The binder covered a stretch of human translationally-controlled tumor protein made mostly of strands and loops, with a short piece of helix. The strands offered nonpolar and small polar side chains, while the loops carried several acidic ones.

Target sequence: MIIYRDLISHDEMFSDIYKIREIADGLCLEVEGKMVSRTEGNIDDSLIGGNASAEGPEGEGTESTVITGVDIVMNHHLQETSFTKEAYKKYIKDYMKSIKGKLEEQRPERVKPFMTGAAEQIKHILANFKNYQFFIGENMNPDGMVALLDYREDGVTPYMIFFKDGLEMEKC

Starting minibinder, 85 residues: SLLAELERQERELIRQIKALMQDHFEQMFSLRQQYEAAVARGDSARAEEVRRQAVHIIHTIYGKKREVLYAQLHEVQAQIAAARQ

Here is the predicted structure of the unmutated complex.
């Protein structure tokens, strides 16, 4: 199994259990997910809105709670965040500098394709900004990658977009 | 105090955003099941109806609600920053 980690935060972002395809000439990975509903144990009451823990042990909510969401987000504990367009522009500029620095040290041949491709992808993201939900790794590192969530034309199949050059692969 | 009240407002907005996200995902899961069932039985008219409903929910109902709540959250966070100077 291959785990894809954020190159900056080292948070686990996804694995190879999903359908993964390269997009934007290899700049990004598109990871297809599925809407799921799961029974989860030991969920914090603040995360559930209080419903599940109202009855205590006999209510079964405290030890067994149904959580619904995107499998990628749930499996890897990704956290939703938000941006204004201005905040995103500032974030992504700093992020590109961070990845550029790592590429200069490790894979200098990727610097130019990454910087050129990222500029084009950022224009696309800004043009469709209201369509995306934004996610970061479990530990909420503000310098790390921001993944995008969108839906297929069927309206019910979620997919997420990650910068390939911002990921490190770990064989387990 | 002003800062304490703003921080209470921030916590409440975060709670509302999390609740909205969960409600959104529950509706999308239900629609996925309906879509898959319609496709499986060859009911293309029903499948198309479910697709249109899902797209409407994403962009009109939850997209707009999420935009409003995040705009309020960003405003409260800006006021917290100003109050802390």
């Amino acid at each position: 199994m291959i785990i894809y980690r954020d190159l900056i935060s080292h948070d686990e972002m996804f694995s190879d259990i999903y359908k993964i395809r390269e997009i934007a000439d290899g700049l990004c990975l598109e990871v297809e997910g599925k809407m799921v509903s799961r029974t989860e144990g030991n969920i914090d009451d603040s995360l559930i809105g209080g419903n599940a823990s109202a009855e205590g042990p006999e209510g079964e909510g405290t030890e067994s709670t149904v959580i619904t969401g995107v499998d990628i987000v749930m499996n890897h504990h990704l956290q939703e965040t938000s941006f204004t367009k201005e905040a995103y522009k500032k974030y992504i500029k700093d992020y590109m500098k961070s990845i550029k620095g790592k590429l200069e040290e490790q894979r200098p041949e990727r610097v130019k394709p990454f910087m050129t491709g990222a500029a084009e992808q950022i224009k696309h993201i800004l043009a469709n900004f209201k369509n995306y939900q934004f996610f970061i790794g479990e530990n909420m590192n503000p310098d790390g990658m921001v993944a995008l969530l969108d839906y297929r034309e069927d309206g019910v199949t979620p997919y997420m977009i990650f910068f390939k050059d911002g990921l490190e692969m770990e064989k387990c | 105090s002003l800062l304490a009240e703003l921080e209470r407002q921030e916590r409440e907005l975060i709670r509302q955003i999390k609740a909205l996200m969960q409600d959104h995902f529950e509706q999308m899961f239900s629609l996925r099941q309906q879509y898959e069932a319609a496709v499986a039985r060859g009911d293309s008219a029903r499948a198309e109806e479910v697709r249109r409903q899902a797209v409407h929910i994403i962009h009109t109902i939850y997209g707009k609600k999420r935009e409003v709540l995040y705009a309020q959250l960003h405003e409260v966070q800006a006021q917290i920053a100003a109050a802390r100077q």

All structures here were computer models, and every effect on binding was predicted from them rather than measured.

At the start, binder helix 1 laid Phe25, Met28 and Phe29 around target Met35. Helix 2 ran from the target loop containing Asp154, past Asn131, to Ser82. Each candidate was made from the working design, the best so far, and compared with it.

H59S was expected to weaken the complex greatly. Binder His59, on helix 2, had rested against target Asn131, and with serine there the binder could not be placed reliably. Serine may have been too short to bridge the gap that the imidazole ring filled. His59 stayed.

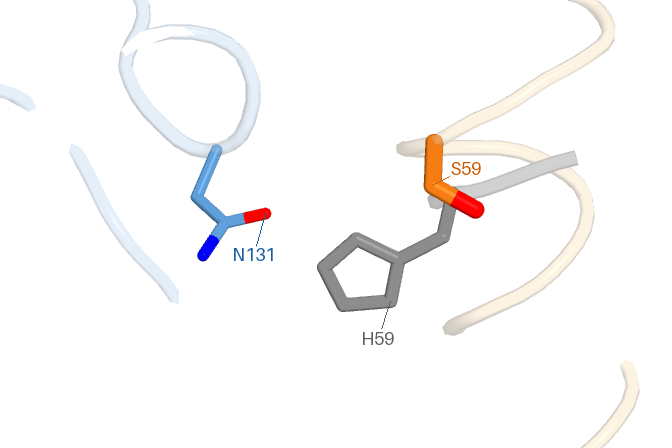
H59S beside target Asn131, with the old side chain in gray, the new one in orange and the target in blue. These views use one predicted model apiece and draw its polar contacts as dashes; only those that persist from model to model count as bonds in the text.

With M28W, Y35K and R51N in place, the modelled binder fell far short of the working design. Binder Met28 had touched target Met35 and Tyr151, while Tyr35 and Arg51 had lain along the target's 153–156 loop. No trustworthy pose remained. Crowding by tryptophan or the loss of arginine beside an acidic loop could have contributed, but the edits were not separated, and none was kept.

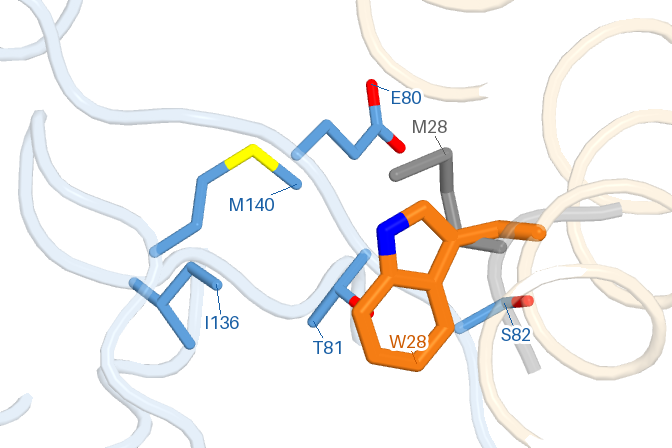
M28W, with the old binder laid onto the new pose, and target Glu80, Thr81, Ser82, Ile136 and Met140.

In the F25W and H74F variant, the predicted hold on the target was about the same. Binder Trp25 kept the contacts with target Met35, Thr68, Gly69 and Val70, reached Val73 and Phe135, and hydrogen-bonded to Tyr151. Binder position 74 traded a hydrogen bond to target Ser82 for packing against Thr84. Elsewhere, binder Met21 left target Glu80 and binder Tyr35 left Asp154. The working design stood.

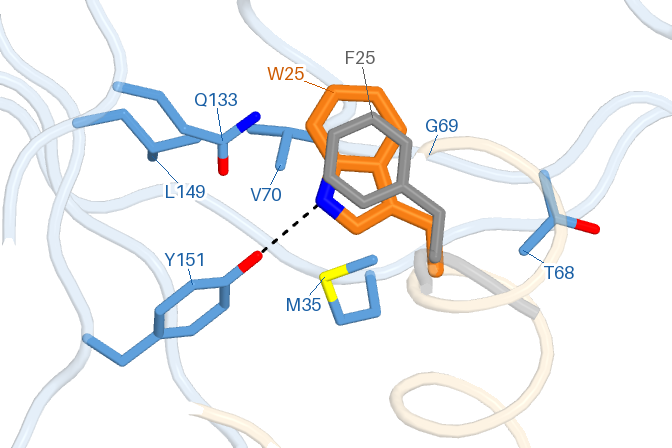
F25W among target Met35, Thr68, Gly69, Val70 and Tyr151.

Carrying F29I and R66N, the binder formed a far weaker predicted interaction, and both edits were dropped. Binder Phe29 had covered target Met35, Val36, Ser37 and Thr68, and Arg66 had leaned on target Gln133. The candidate found no dependable position. Branched isoleucine may cover these strands less well than a flat ring, though shortening residue 66 could also have mattered.

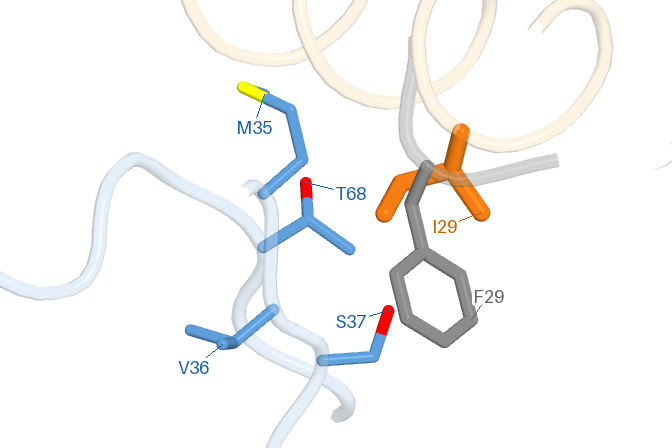
F29I with target Met35, Val36, Ser37 and Thr68.

Had Y70L been adopted, the target would have been held far more weakly, by prediction. Binder Tyr70, on helix 2, had sat against target Ser82, and leucine left the whole pose uncertain. This suggested that the loop needed the broad face of a ring more than nonpolar character alone.

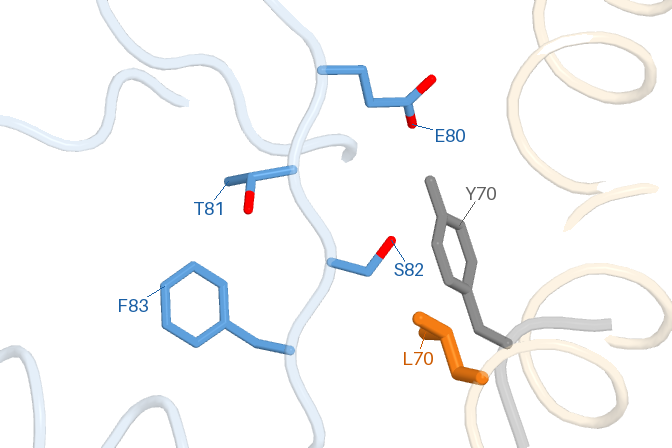
Y70L near target Glu80, Thr81, Ser82 and Phe83.

F25W alone was predicted to be about neutral for binding. The indole again added target Val73 and Phe135 and a hydrogen bond to Tyr151, while binder Arg15 gained contacts with target Gly49, Gly50 and Asn51. The site evidently had room for a larger ring, but the extra contacts brought no advantage, and Phe25 stayed. By comparison, H74F had made little difference alongside Trp25.

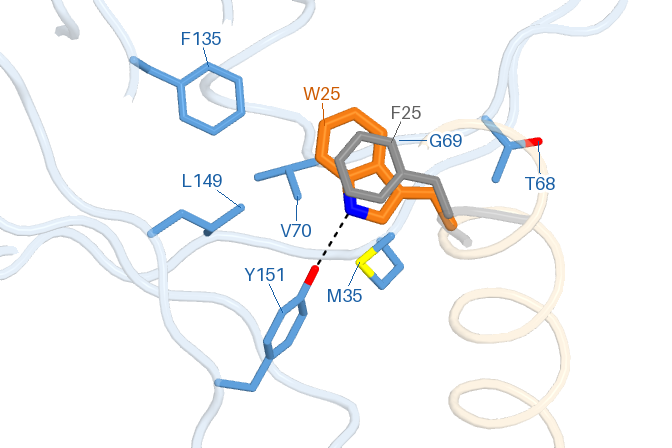
F25W with target Met35, Thr68, Val70, Phe135 and Tyr151.

F29T with R66K was expected to destabilize the complex severely. The ring over the target's Met35 strand and the arginine against Gln133 were both gone, and no convincing pose emerged. Lysine preserved the charge, which cast suspicion on the small threonine without proving it responsible. Neither was retained.

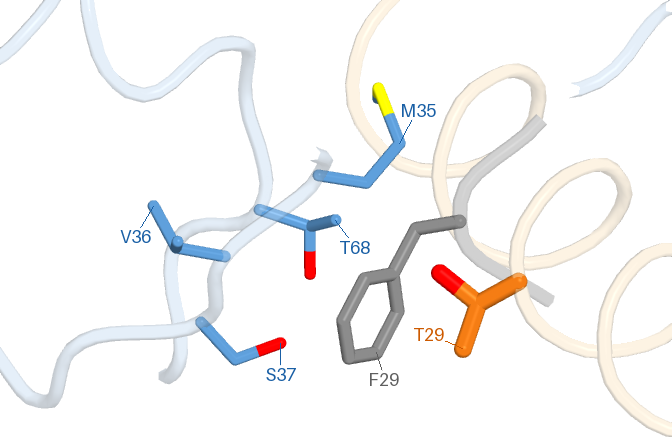
F29T beside target Met35, Val36, Ser37 and Thr68.

With K18W and F29K in place, the binder was predicted to underperform badly, and the candidate was set aside. Binder Lys18 had made no lasting target contact, whereas Phe29 had lain across the strands. The loss of a reliable pose more plausibly came from putting a charge on that partly nonpolar patch, although the edits were only tested together.

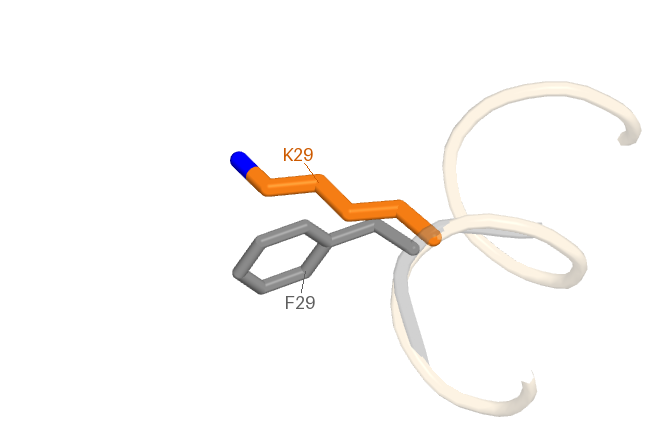
F29K, with the old binder laid onto the new pose and no target residue near enough to draw.

In the L31W, R66L and Y70W variant, the computed hold was far weaker. Binder Leu31 had only grazed target Val156, while Arg66 and Tyr70 had met target Gln133 and Ser82. The new placement was too uncertain to show whether added bulk or lost charge was to blame. The starting sequence remained the working design.

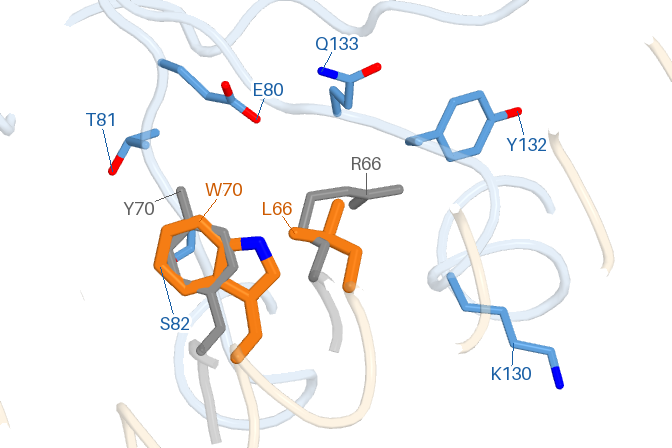
Y70W and R66L with target Glu80, Thr81, Ser82, Lys130, Tyr132 and Gln133.

Carrying E67D, the binder formed a modelled interaction that was probably weaker. Binder Glu67 had made a salt bridge with target Lys130, which aspartate, one carbon shorter, apparently could not sustain. Binder Tyr62 gained a hydrogen bond to target Glu80, but His74 lost its bond to target Ser82. Glu67 stayed.

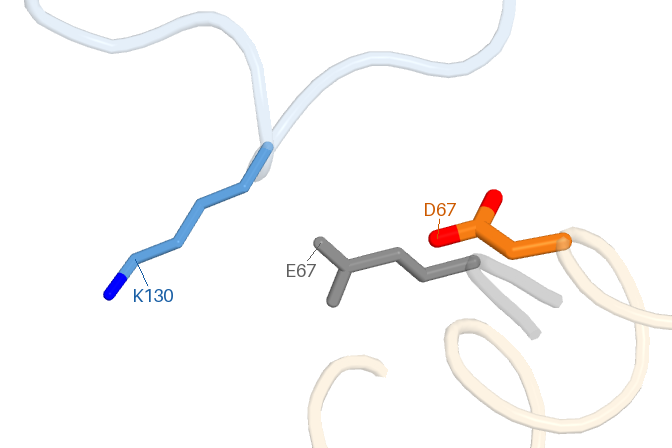
E67D beside target Lys130.

Should R32K be adopted, the prediction ran, the target would be held more tightly. On binder helix 1, lysine preserved arginine's packing against target Met35 and the hydrogen bond to its backbone, but exchanged contact with target Lys34 for Val156. Moving a positive side chain off another positive residue and against a nonpolar one may have helped. R32K entered the working design.

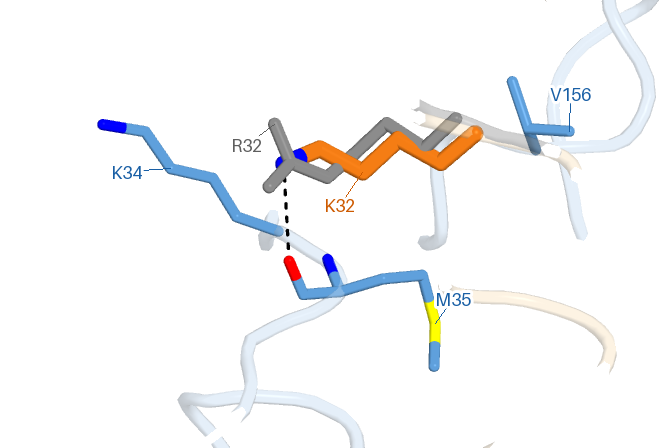
R32K with target Lys34, Met35 and Val156.

Y70F was predicted to be detrimental relative to this new working design. Binder Phe70 touched target Glu80 and Thr81 as well as Ser82, binder Arg15 reached target Ser46, and Arg66 hydrogen-bonded to the backbone of target Tyr132. These gains did not explain the decline on removing the hydroxyl. Tyr70 was kept.

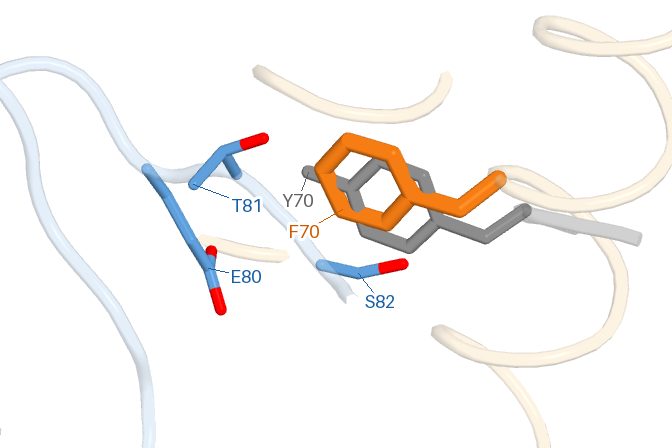
Y70F beside target Glu80, Thr81 and Ser82.

V55Q was expected to leave the complex essentially unchanged. Binder Val55, on helix 2, had skimmed target Gly155, and glutamine only brushed Arg152, Glu153 and Gly155. The position seemed too peripheral for either side chain to matter much, and valine stayed.

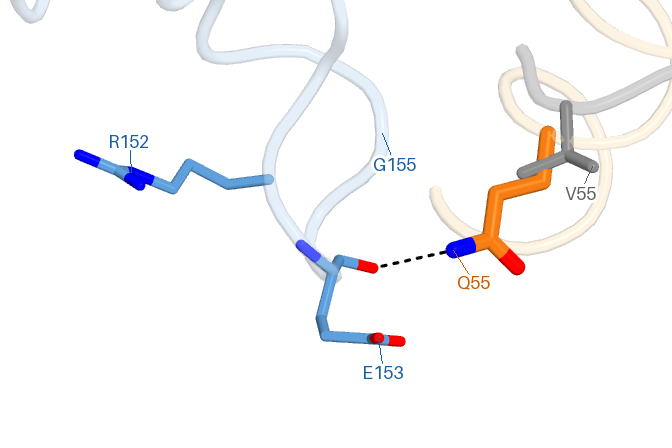
V55Q near target Arg152, Glu153 and Gly155.

With E26R in place, the modelled binder probably underperformed the working design. Either side chain lay against target Thr68, so the differences arose elsewhere. Binder Lys18 gained target Ile48, but binder Met21, Phe25 and Lys32 lost target Phe135, Leu149 and Val156, respectively. The charge reversal may have nudged helix 1, and it was not kept.

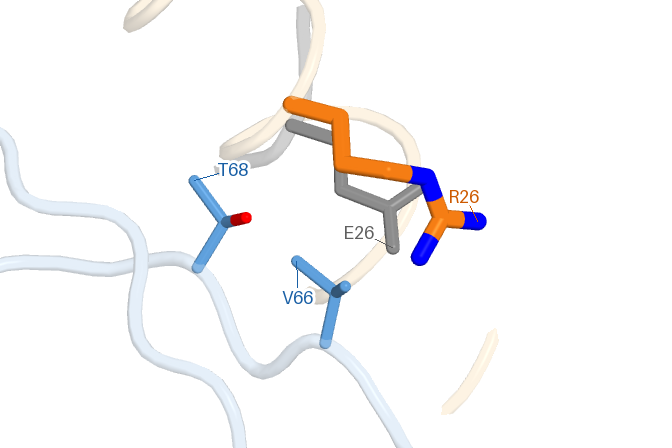
E26R with target Val66 and Thr68.

In the M21L, G63P and H74F variant, the predicted hold was far stronger, and all three edits were carried forward. Binder Leu21 kept methionine's contact with target Glu80 but gave up Phe135. Pro63 lightly touched target Lys130, where glycine had made no steady contact, and Phe74 settled against target Ser82, which histidine had by then only grazed. These modest changes hardly explained so large a gain. Proline restricts the backbone and might have reshaped helix 2, but no single edit could be credited.

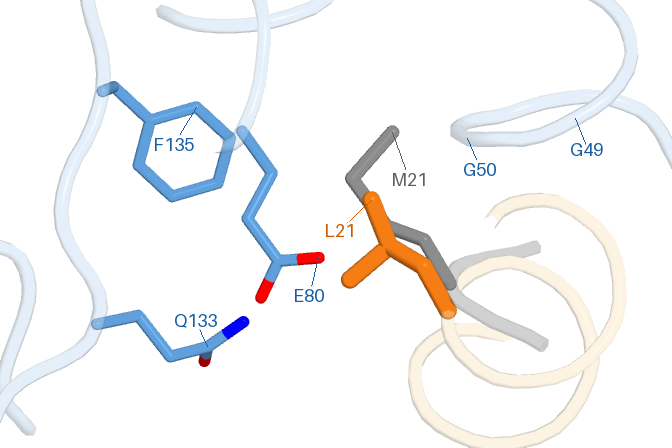
M21L with target Gly49, Gly50, Glu80, Gln133 and Phe135.

Carrying K32V, Y35R and F74H, the binder formed a weaker predicted interaction. Binder Val32 still touched target Met35 and Val156, but its side chain could not hydrogen-bond to the Met35 backbone. Arg35 kept target Asp154 and lost Val156, and His74 scarcely reached target Ser82. New contacts from binder Gln22 and Phe25 around target Thr68 apparently did not compensate, and the edits were rejected.

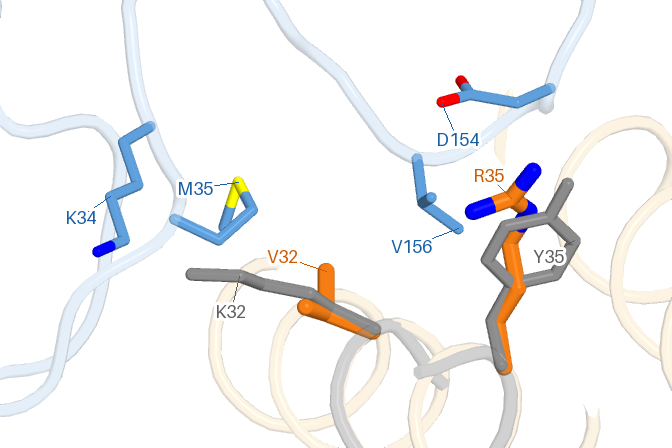
K32V and Y35R with target Lys34, Met35, Asp154 and Val156.

Were I58A and Y70F adopted, the target was predicted to be held slightly more tightly, and both were kept. Binder Ala58 still met target Tyr151, and Phe70 covered Thr81 and Ser82 as tyrosine had. Binder His59 gained hydrogen bonds to target Asn131 and Asp150, and Tyr62 came against target Glu80, while Phe25 lost target Leu149. Alanine may have let helix 2 sit closer, although Y70F had been tested alone only in a different background, so the credit remained uncertain.

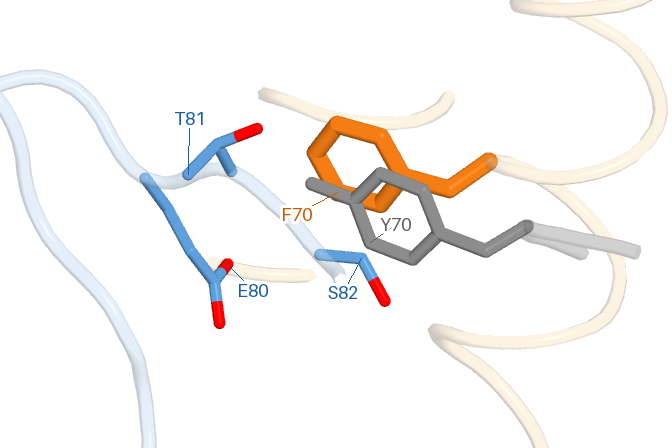
Y70F with target Glu80, Thr81 and Ser82.

That candidate was the best overall. It carried M21L, R32K, I58A, G63P, Y70F and H74F, had a confidently modelled interface, and was predicted to bind far better than the start.

Final sequence: SLLAELERQERELIRQIKALLQDHFEQMFSLKQQYEAAVARGDSARAEEVRRQAVHIAHTIYPKKREVLFAQLFEVQAQIAAARQ

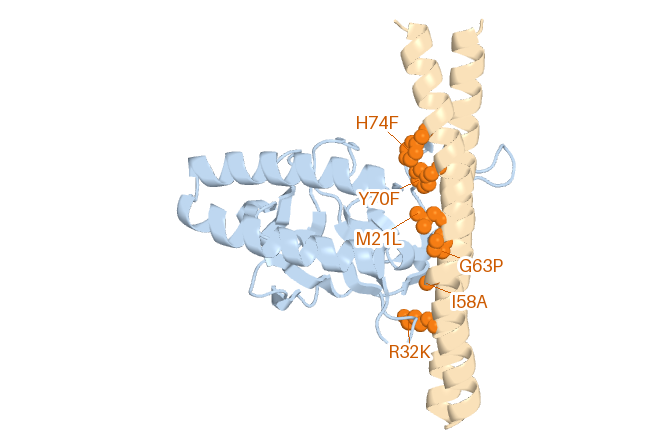
The final complex, with the target pale blue, the binder pale orange and side chains that differ from the start as orange spheres.

On binder helix 1, the predictions favored a nonpolar group around target Met35: phenylalanine or tryptophan at 25, with Met28 and Phe29. Lys32 supplied a backbone hydrogen bond there, while binder Tyr35 and Arg51 lined the acidic loop around target Asp154. On helix 2, they favored His59 facing target Asn131 and Asp150, Tyr62 and Arg66 pairing with target Glu80, and a six-membered ring at 70, whose hydroxyl seemed to matter according to context. Leu21, Pro63 and Phe74 were favored as a set, and Ala58 together with Phe70. The predictions argued against serine at 59, leucine at 70 and, less firmly, aspartate at 67 and arginine at 26. Every candidate that replaced Phe29 or Arg66 fared far worse, though always alongside other edits, and added contacts alone were no assurance of better predicted binding.